Side-chain replacements in an antibody against a bacterial glutaredoxin

The target was a glutaredoxin family protein from Burkholderiaceae. Its binding site comprised an exposed loop bearing tryptophan and cysteine, the adjoining helix, and a largely acidic rim. The binder was an antibody Fv.

Target sequence: MKRASGAPFVLYGRAWCHLCEDMRAELEPIAARHGLGVEWIDIDEDPLLEARYNERVPVLMLDGVELCQYRLDVRAVNAALDAREPRGR

Starting antibody: VH: QVQLVQSGAEVKKPGASVKVSCKASGYNFLRYFIHWVRQAPGQRPEWMGWIYPFDGKTKYSQKFQDRVNLTRDTSASTVFMELINLRFEDTAIYYCIRAGAKIPWGQGTLVTVSS VL: EIVLTQSPLSLPVTLGQPASISCRSSQDLVDSNGNTYLNWFQQRPGQSPRRLIYKVSKRDSGVPDRFSGSGSGTDFTLRISRVEAEDIGVYYCMQSLKYPYTFGQGTRLEIK

Predicted complex (target, then binder):
């Protein structure tokens, strides 16, 4: 199954969830600096996603690997980005 | 089954306070935001604010922030909305609303402010 | 804050006929991911509101397929393809992009 097109970050959330909006707002500038997209997914639109994530939102994934839930963990995000393509210039 | 059951109707005098309860069941109370909306007779609904029961954090509409206080009792799975310094225009039905699927609403609590 | 303006405010209809309700927003309702946060709520007499449509056109589960939403930019429409007696009530558009969340004035649907 393809990952979300052009969006290696996937953020699972739900409607009227301020924590979800906070995590997205904090993530977007980090993602932009690395040229990466963020896909937002409302788990309540899919019964399988709702069953899997339920009360755990927001949940942040990078390349299918869970990085954090509830609050953005900037250290975990930066570590995952470094490991992903650490071709420093 | 998700249910939000609110406390009964209240009649108050101007200058008094009211505290409406909203008891949640059928889901993990701690992990869903609860929003509050009121609807005065013949008026559009107005958003008042939210509470996150896990940590008790709140956000209020600027219109209400000096008069509204949202709290919770985690052991009773209950949220409370307190509105102080009541005025005649605060006469409304007050609703609690859970975030997430279908955006379920409580049955509403009529608060009447009359002298 | 974002103002929503509905028209008409009163809509008498004949059973079995279509109905359309318009909502105009004072600004677009699009987030950085391209999602549009325009919702439609139904409030039957004596009941609390129920969400029918979210993200412009998506029906909540259990909402009959005679209800549909459409629109873009700042102009949105709720359509009922065949009005039934149970559809009597007030319909509100509502935006959930920015706090404070705001509602339209409502459109009262009644059967002629």

All structures and effects described here were computed, not measured. Numbering runs sequentially along each chain rather than following an antibody scheme. Each mutant was built from and compared with the best design so far, called the template.

1. Light-chain Asp31→Gln and Ser32→Arg altered two CDR-L1 residues, which respectively formed a salt bridge with target Arg24 and a hydrogen bond with target Glu28. With these replacements, the antibody was expected to bind far less tightly. No reliable binding pose emerged. Exchanging an acid for a net positive charge beside Arg24 may have been unfavorable, but the two effects could not be separated.

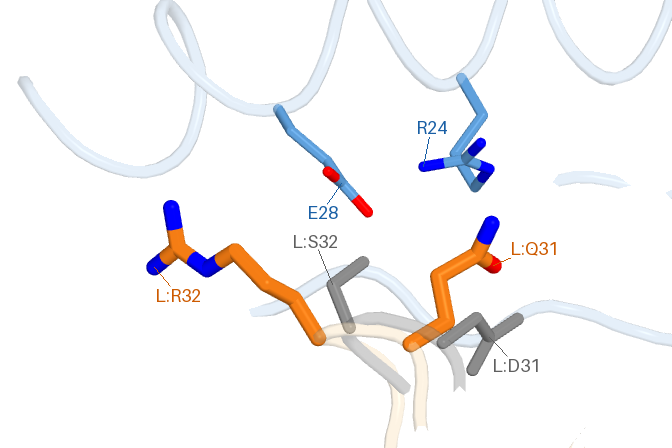
Light-chain Asp31→Gln and Ser32→Arg with target Arg24 and Glu28, showing old side chains in gray, new ones in orange and target residues in blue. Dashes in these pictures mark polar contacts in a single prediction; the description keeps to bonds found in a majority of the models.

2. Heavy-chain Ala101→Lys changed a CDR-H3 residue that rested against target Asp44 and hydrogen-bonded to it through the backbone. Its predicted effect was to boost binding, and this mutant became the template. Lysine kept both contacts and extended to target Glu50, forming a salt bridge. A longer polar side chain probably helped by reaching an acid inaccessible to alanine.

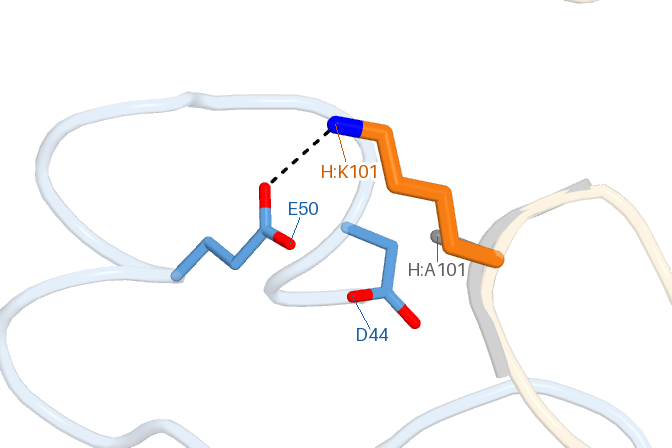
Heavy-chain Ala101→Lys with target Asp44 and Glu50.

3. Heavy-chain Phe33→Trp enlarged a CDR-H1 ring that lay against target Cys17, His18 and Leu19. Binding was expected to decrease sharply relative to the template. The complex could not be modelled with confidence; possibly the indole was too bulky for the space at the start of the target helix.

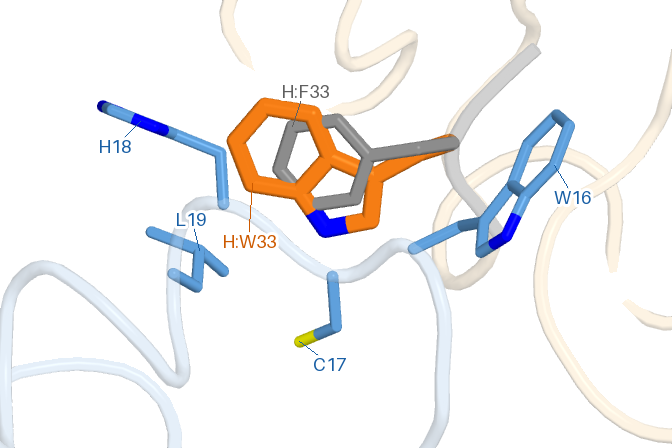
Heavy-chain Phe33→Trp with target Trp16, Cys17, His18 and Leu19.

4. Heavy-chain Ile103→Gly was combined with light-chain Asn33→Ser. The isoleucine had touched target Trp16, while the asparagine had hydrogen-bonded to target Arg24 and the Val38 backbone. This sequence bound much more loosely in the prediction. Glycine made no persistent contact, and serine bonded to target Glu28 instead. Salt bridges from heavy-chain Lys101 and light-chain Lys55 also disappeared, although heavy-chain Lys102 gained one, suggesting a wider rearrangement.

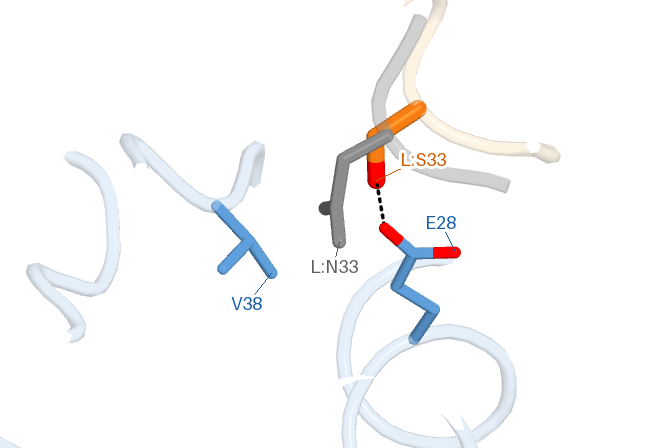
Light-chain Asn33→Ser with target Glu28 and Val38, the old antibody superimposed on the new pose.

5. Heavy-chain Ala99→Asn changed a CDR-H3 residue lying against target Trp16. The replacement gave a greatly improved predicted affinity and was carried into the template. Asparagine preserved that contact and added hydrogen bonds to the backbone of target Ala15 and Trp16. Its compact amide apparently suited the exposed peptide groups of this loop, to which a methyl group could not hydrogen-bond.

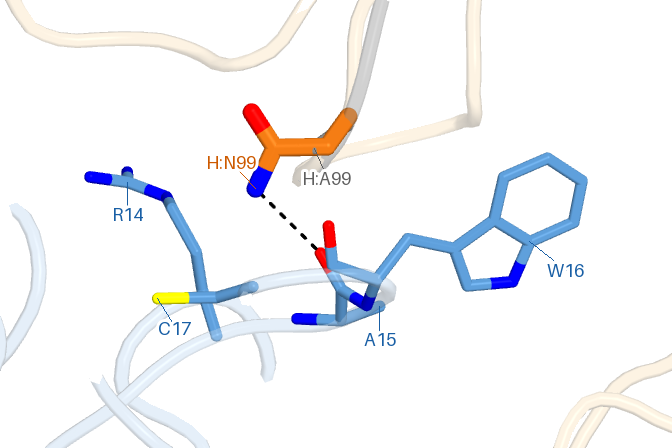
Heavy-chain Ala99→Asn with target Arg14, Ala15, Trp16 and Cys17.

6. Heavy-chain Phe33→Asp was paired with light-chain Ser96→Asp. The phenylalanine had covered target Cys17 to Leu19, and the CDR-L3 serine had touched target Trp16. The pair was predicted to strengthen binding, and both entered the template. Heavy-chain Asp33 hydrogen-bonded to the side chain and backbone of target His18, and light-chain Asp96 to target Trp16. Carboxylates often suit the free backbone NH groups at the start of a helix, a plausible explanation here, although neither replacement was tested alone.

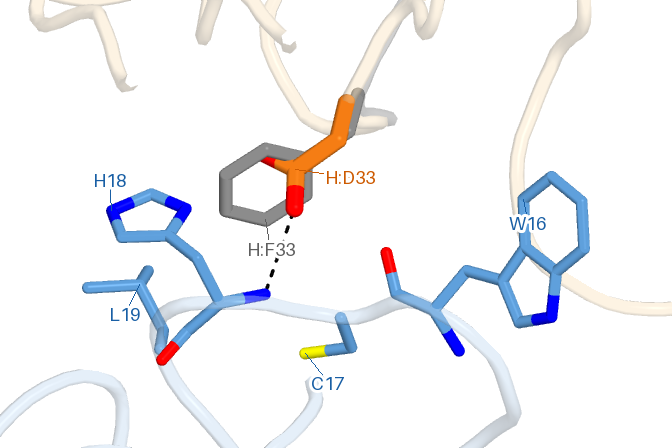
Heavy-chain Phe33→Asp with target Trp16, Cys17, His18 and Leu19.

7. Heavy-chain Tyr52→Lys accompanied light-chain Tyr37→Leu. The first tyrosine, in CDR-H2, had leaned on target His18 and Leu19; the second had only grazed target Arg24 and Trp40. With both replaced, the antibody was expected to bind far less tightly. Lysine retained the packing but put a positive charge near target Arg71, and heavy-chain Asp33 lost its bond to the His18 side chain. Leucine made no lasting contact. Repulsion may have contributed, but either replacement could have been responsible.

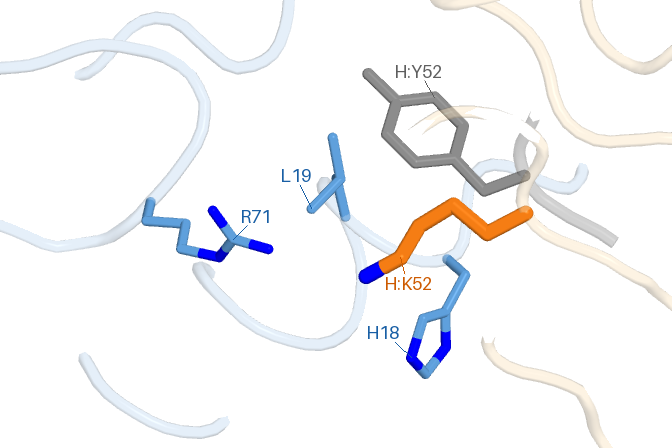
Heavy-chain Tyr52→Lys with target His18, Leu19 and Arg71.

8. Heavy-chain Asp33→Leu and light-chain Lys55→Leu exchanged residues that respectively hydrogen-bonded to target His18 and formed a salt bridge with target Glu45. Their predicted effect was to reduce binding greatly. Heavy-chain Leu33 contacted only target Cys17, and light-chain Leu55 scarcely reached Glu45. Hydrocarbon side chains evidently could not stand in for these polar interactions, though the cost of each remained unknown.

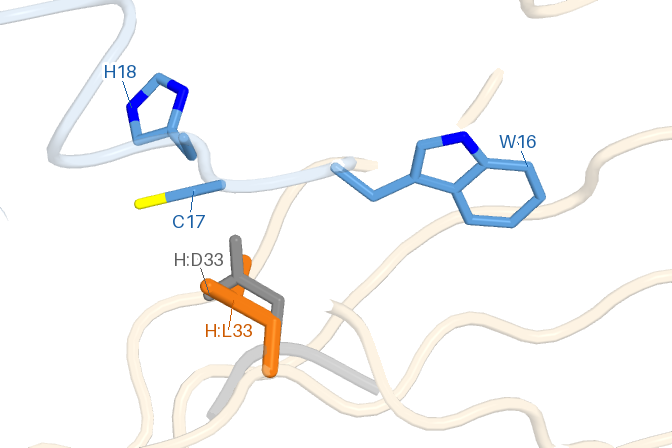
Heavy-chain Asp33→Leu with target Trp16, Cys17 and His18.

9. Heavy-chain Tyr32→Gln changed a CDR-H1 residue that hydrogen-bonded to target Arg14 and lay against both it and Glu55. Binding was expected to stay about level with the template, which was retained. Glutamine kept the hydrogen bond and the Glu55 contact, suggesting that the aromatic ring was dispensable.

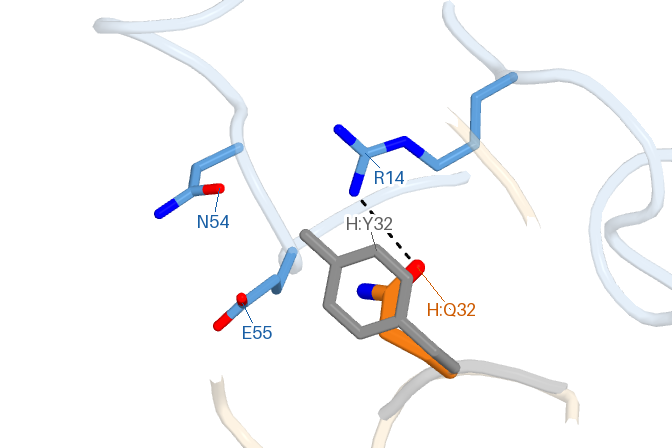
Heavy-chain Tyr32→Gln with target Arg14, Asn54 and Glu55.

10. Heavy-chain Ile103→Met altered a CDR-H3 contact with target Trp16. This sequence bound with essentially unchanged tightness in the model and was not adopted. Methionine touched target Ala15 as well as Trp16, but extra packing here apparently contributed little.

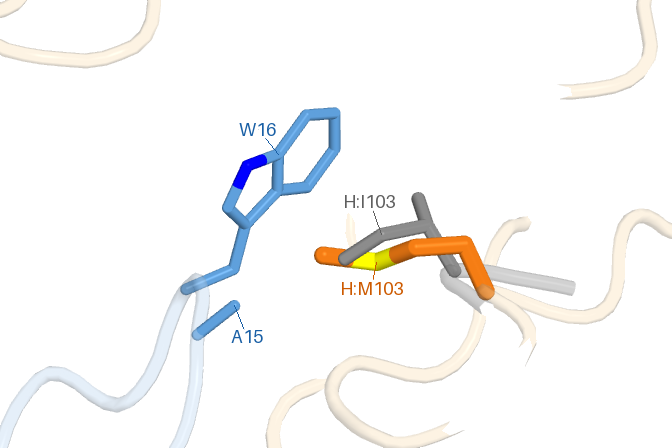
Heavy-chain Ile103→Met with target Ala15 and Trp16.

11. Light-chain Asp96→Ala changed the residue that packed against and hydrogen-bonded to target Trp16. Predicted affinity was conserved, and the template stood. Alanine kept the packing without the bond. This suggested that the gain in mutant 6 owed more to heavy-chain Asp33.

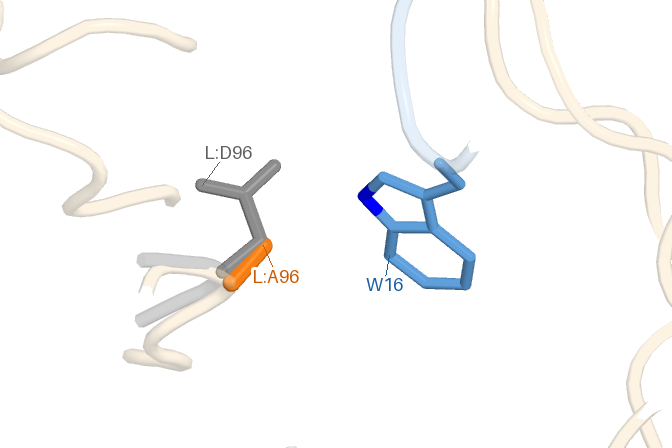
Light-chain Asp96→Ala with target Trp16.

12. Heavy-chain Lys101→His exchanged the side chain that touched target Asp44 and formed a salt bridge with Glu50. The replacement was predicted to leave binding about unchanged and was not kept. Histidine preserved the Asp44 contacts and hydrogen-bonded to Glu50, so reaching that acid with a donor probably mattered more than a full charge.

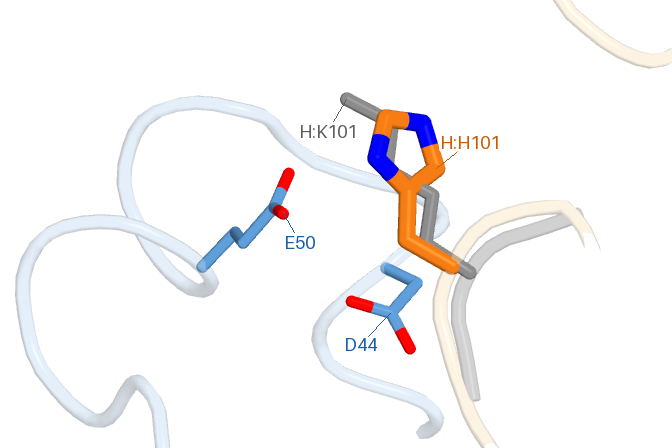
Heavy-chain Lys101→His with target Asp44 and Glu50.

13. Heavy-chain Ile103→Gly, this time alone, removed a side chain bordering target Trp16. The antibody was expected to bind about as tightly, and the template remained. Glycine again made no persistent contact. Its tolerance pointed to light-chain Asn33→Ser as the likelier cause of the loss in mutant 4, although the template had since changed.

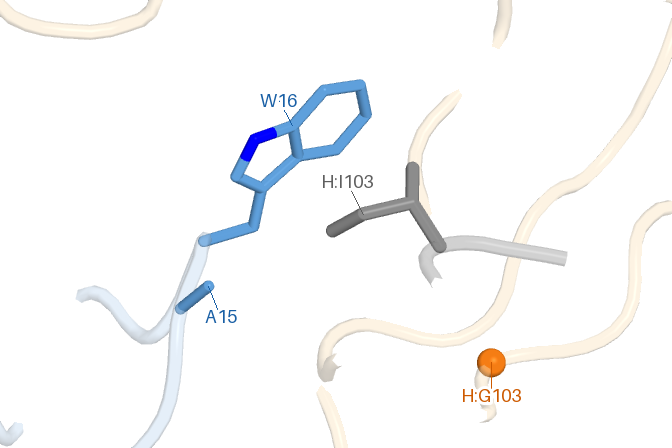
Heavy-chain Ile103→Gly with target Ala15 and Trp16.

14. Light-chain Tyr99→Trp enlarged a CDR-L3 residue that touched and hydrogen-bonded to target Glu21. In the prediction, this left binding much as it was, and tyrosine was retained. The indole lost the hydrogen bond but lay against target His18 and Glu21, neither change apparently counting for much.

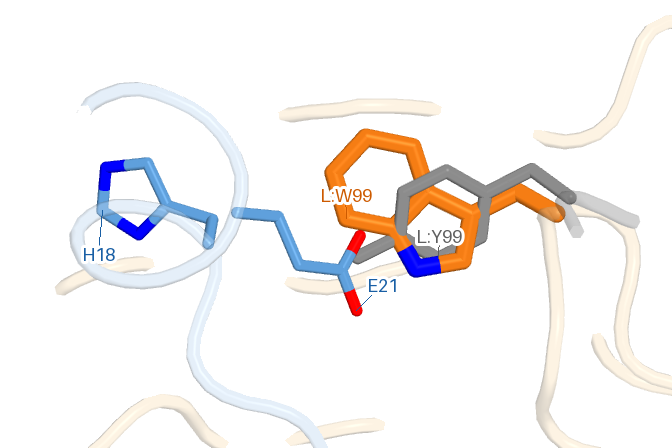
Light-chain Tyr99→Trp with target His18 and Glu21.

15. Light-chain Tyr99→Asp exchanged the same partner of target Glu21 for a short acid. Binding was expected to stay roughly level, and the template was unaltered. Aspartate had no consistent contact with the target, implying that this position bore little of the interaction.

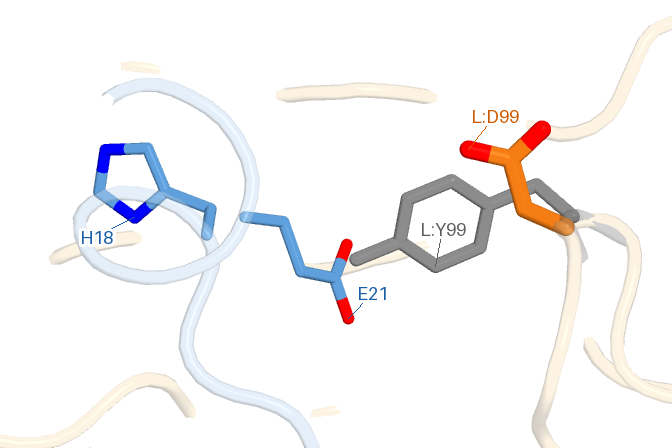
Light-chain Tyr99→Asp with target His18 and Glu21.

16. Light-chain Tyr101→Leu changed a CDR-L3 residue that rested on target Trp16 and hydrogen-bonded to Glu21. The sequence was modelled to bind with similar tightness and was not adopted. Leucine kept only the Trp16 contact, which appeared sufficient.

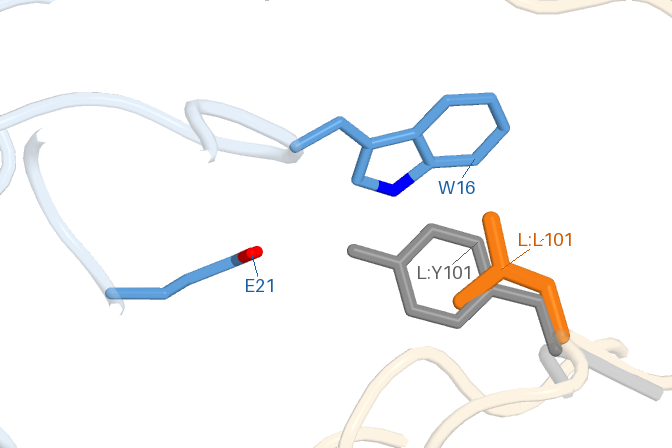
Light-chain Tyr101→Leu with target Trp16 and Glu21.

The best design overall was mutant 6, carrying heavy-chain Phe33→Asp, Ala99→Asn and Ala101→Lys with light-chain Ser96→Asp. Its interface was confidently modelled, and its predicted binding far exceeded that of the starting antibody.

Final antibody: VH: QVQLVQSGAEVKKPGASVKVSCKASGYNFLRYDIHWVRQAPGQRPEWMGWIYPFDGKTKYSQKFQDRVNLTRDTSASTVFMELINLRFEDTAIYYCIRNGKKIPWGQGTLVTVSS VL: EIVLTQSPLSLPVTLGQPASISCRSSQDLVDSNGNTYLNWFQQRPGQSPRRLIYKVSKRDSGVPDRFSGSGSGTDFTLRISRVEAEDIGVYYCMQDLKYPYTFGQGTRLEIK

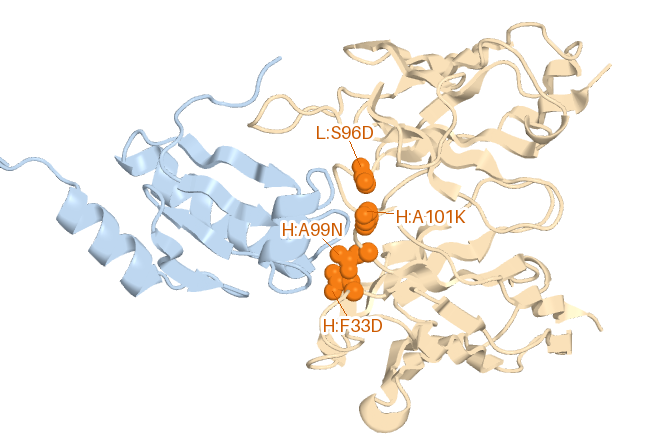
The final complex, with the target in pale blue, the antibody in pale orange and side chains differing from the start as orange spheres.

The predictions favored a binder that surrounded target Trp16 and supplied polar partners to the groups around it. The clearest preferences were in the heavy chain: a compact amide at position 99 for the target loop backbone, a donor at 101 long enough to reach target Glu50, and probably a small acid at 33 for target His18. Heavy-chain positions 32 and 103 and light-chain positions 96, 99 and 101 tolerated the single replacements tried.

The predictions disfavored tryptophan at heavy-chain position 33. With less certainty, because the evidence came from paired replacements, they favored keeping heavy-chain Tyr52 rather than adding positive charge near target Arg71, light-chain Lys55 opposite target Glu45, and the short polar light-chain residues Asp31, Ser32 and Asn33 facing target Arg24, Glu28 and the Val38 backbone.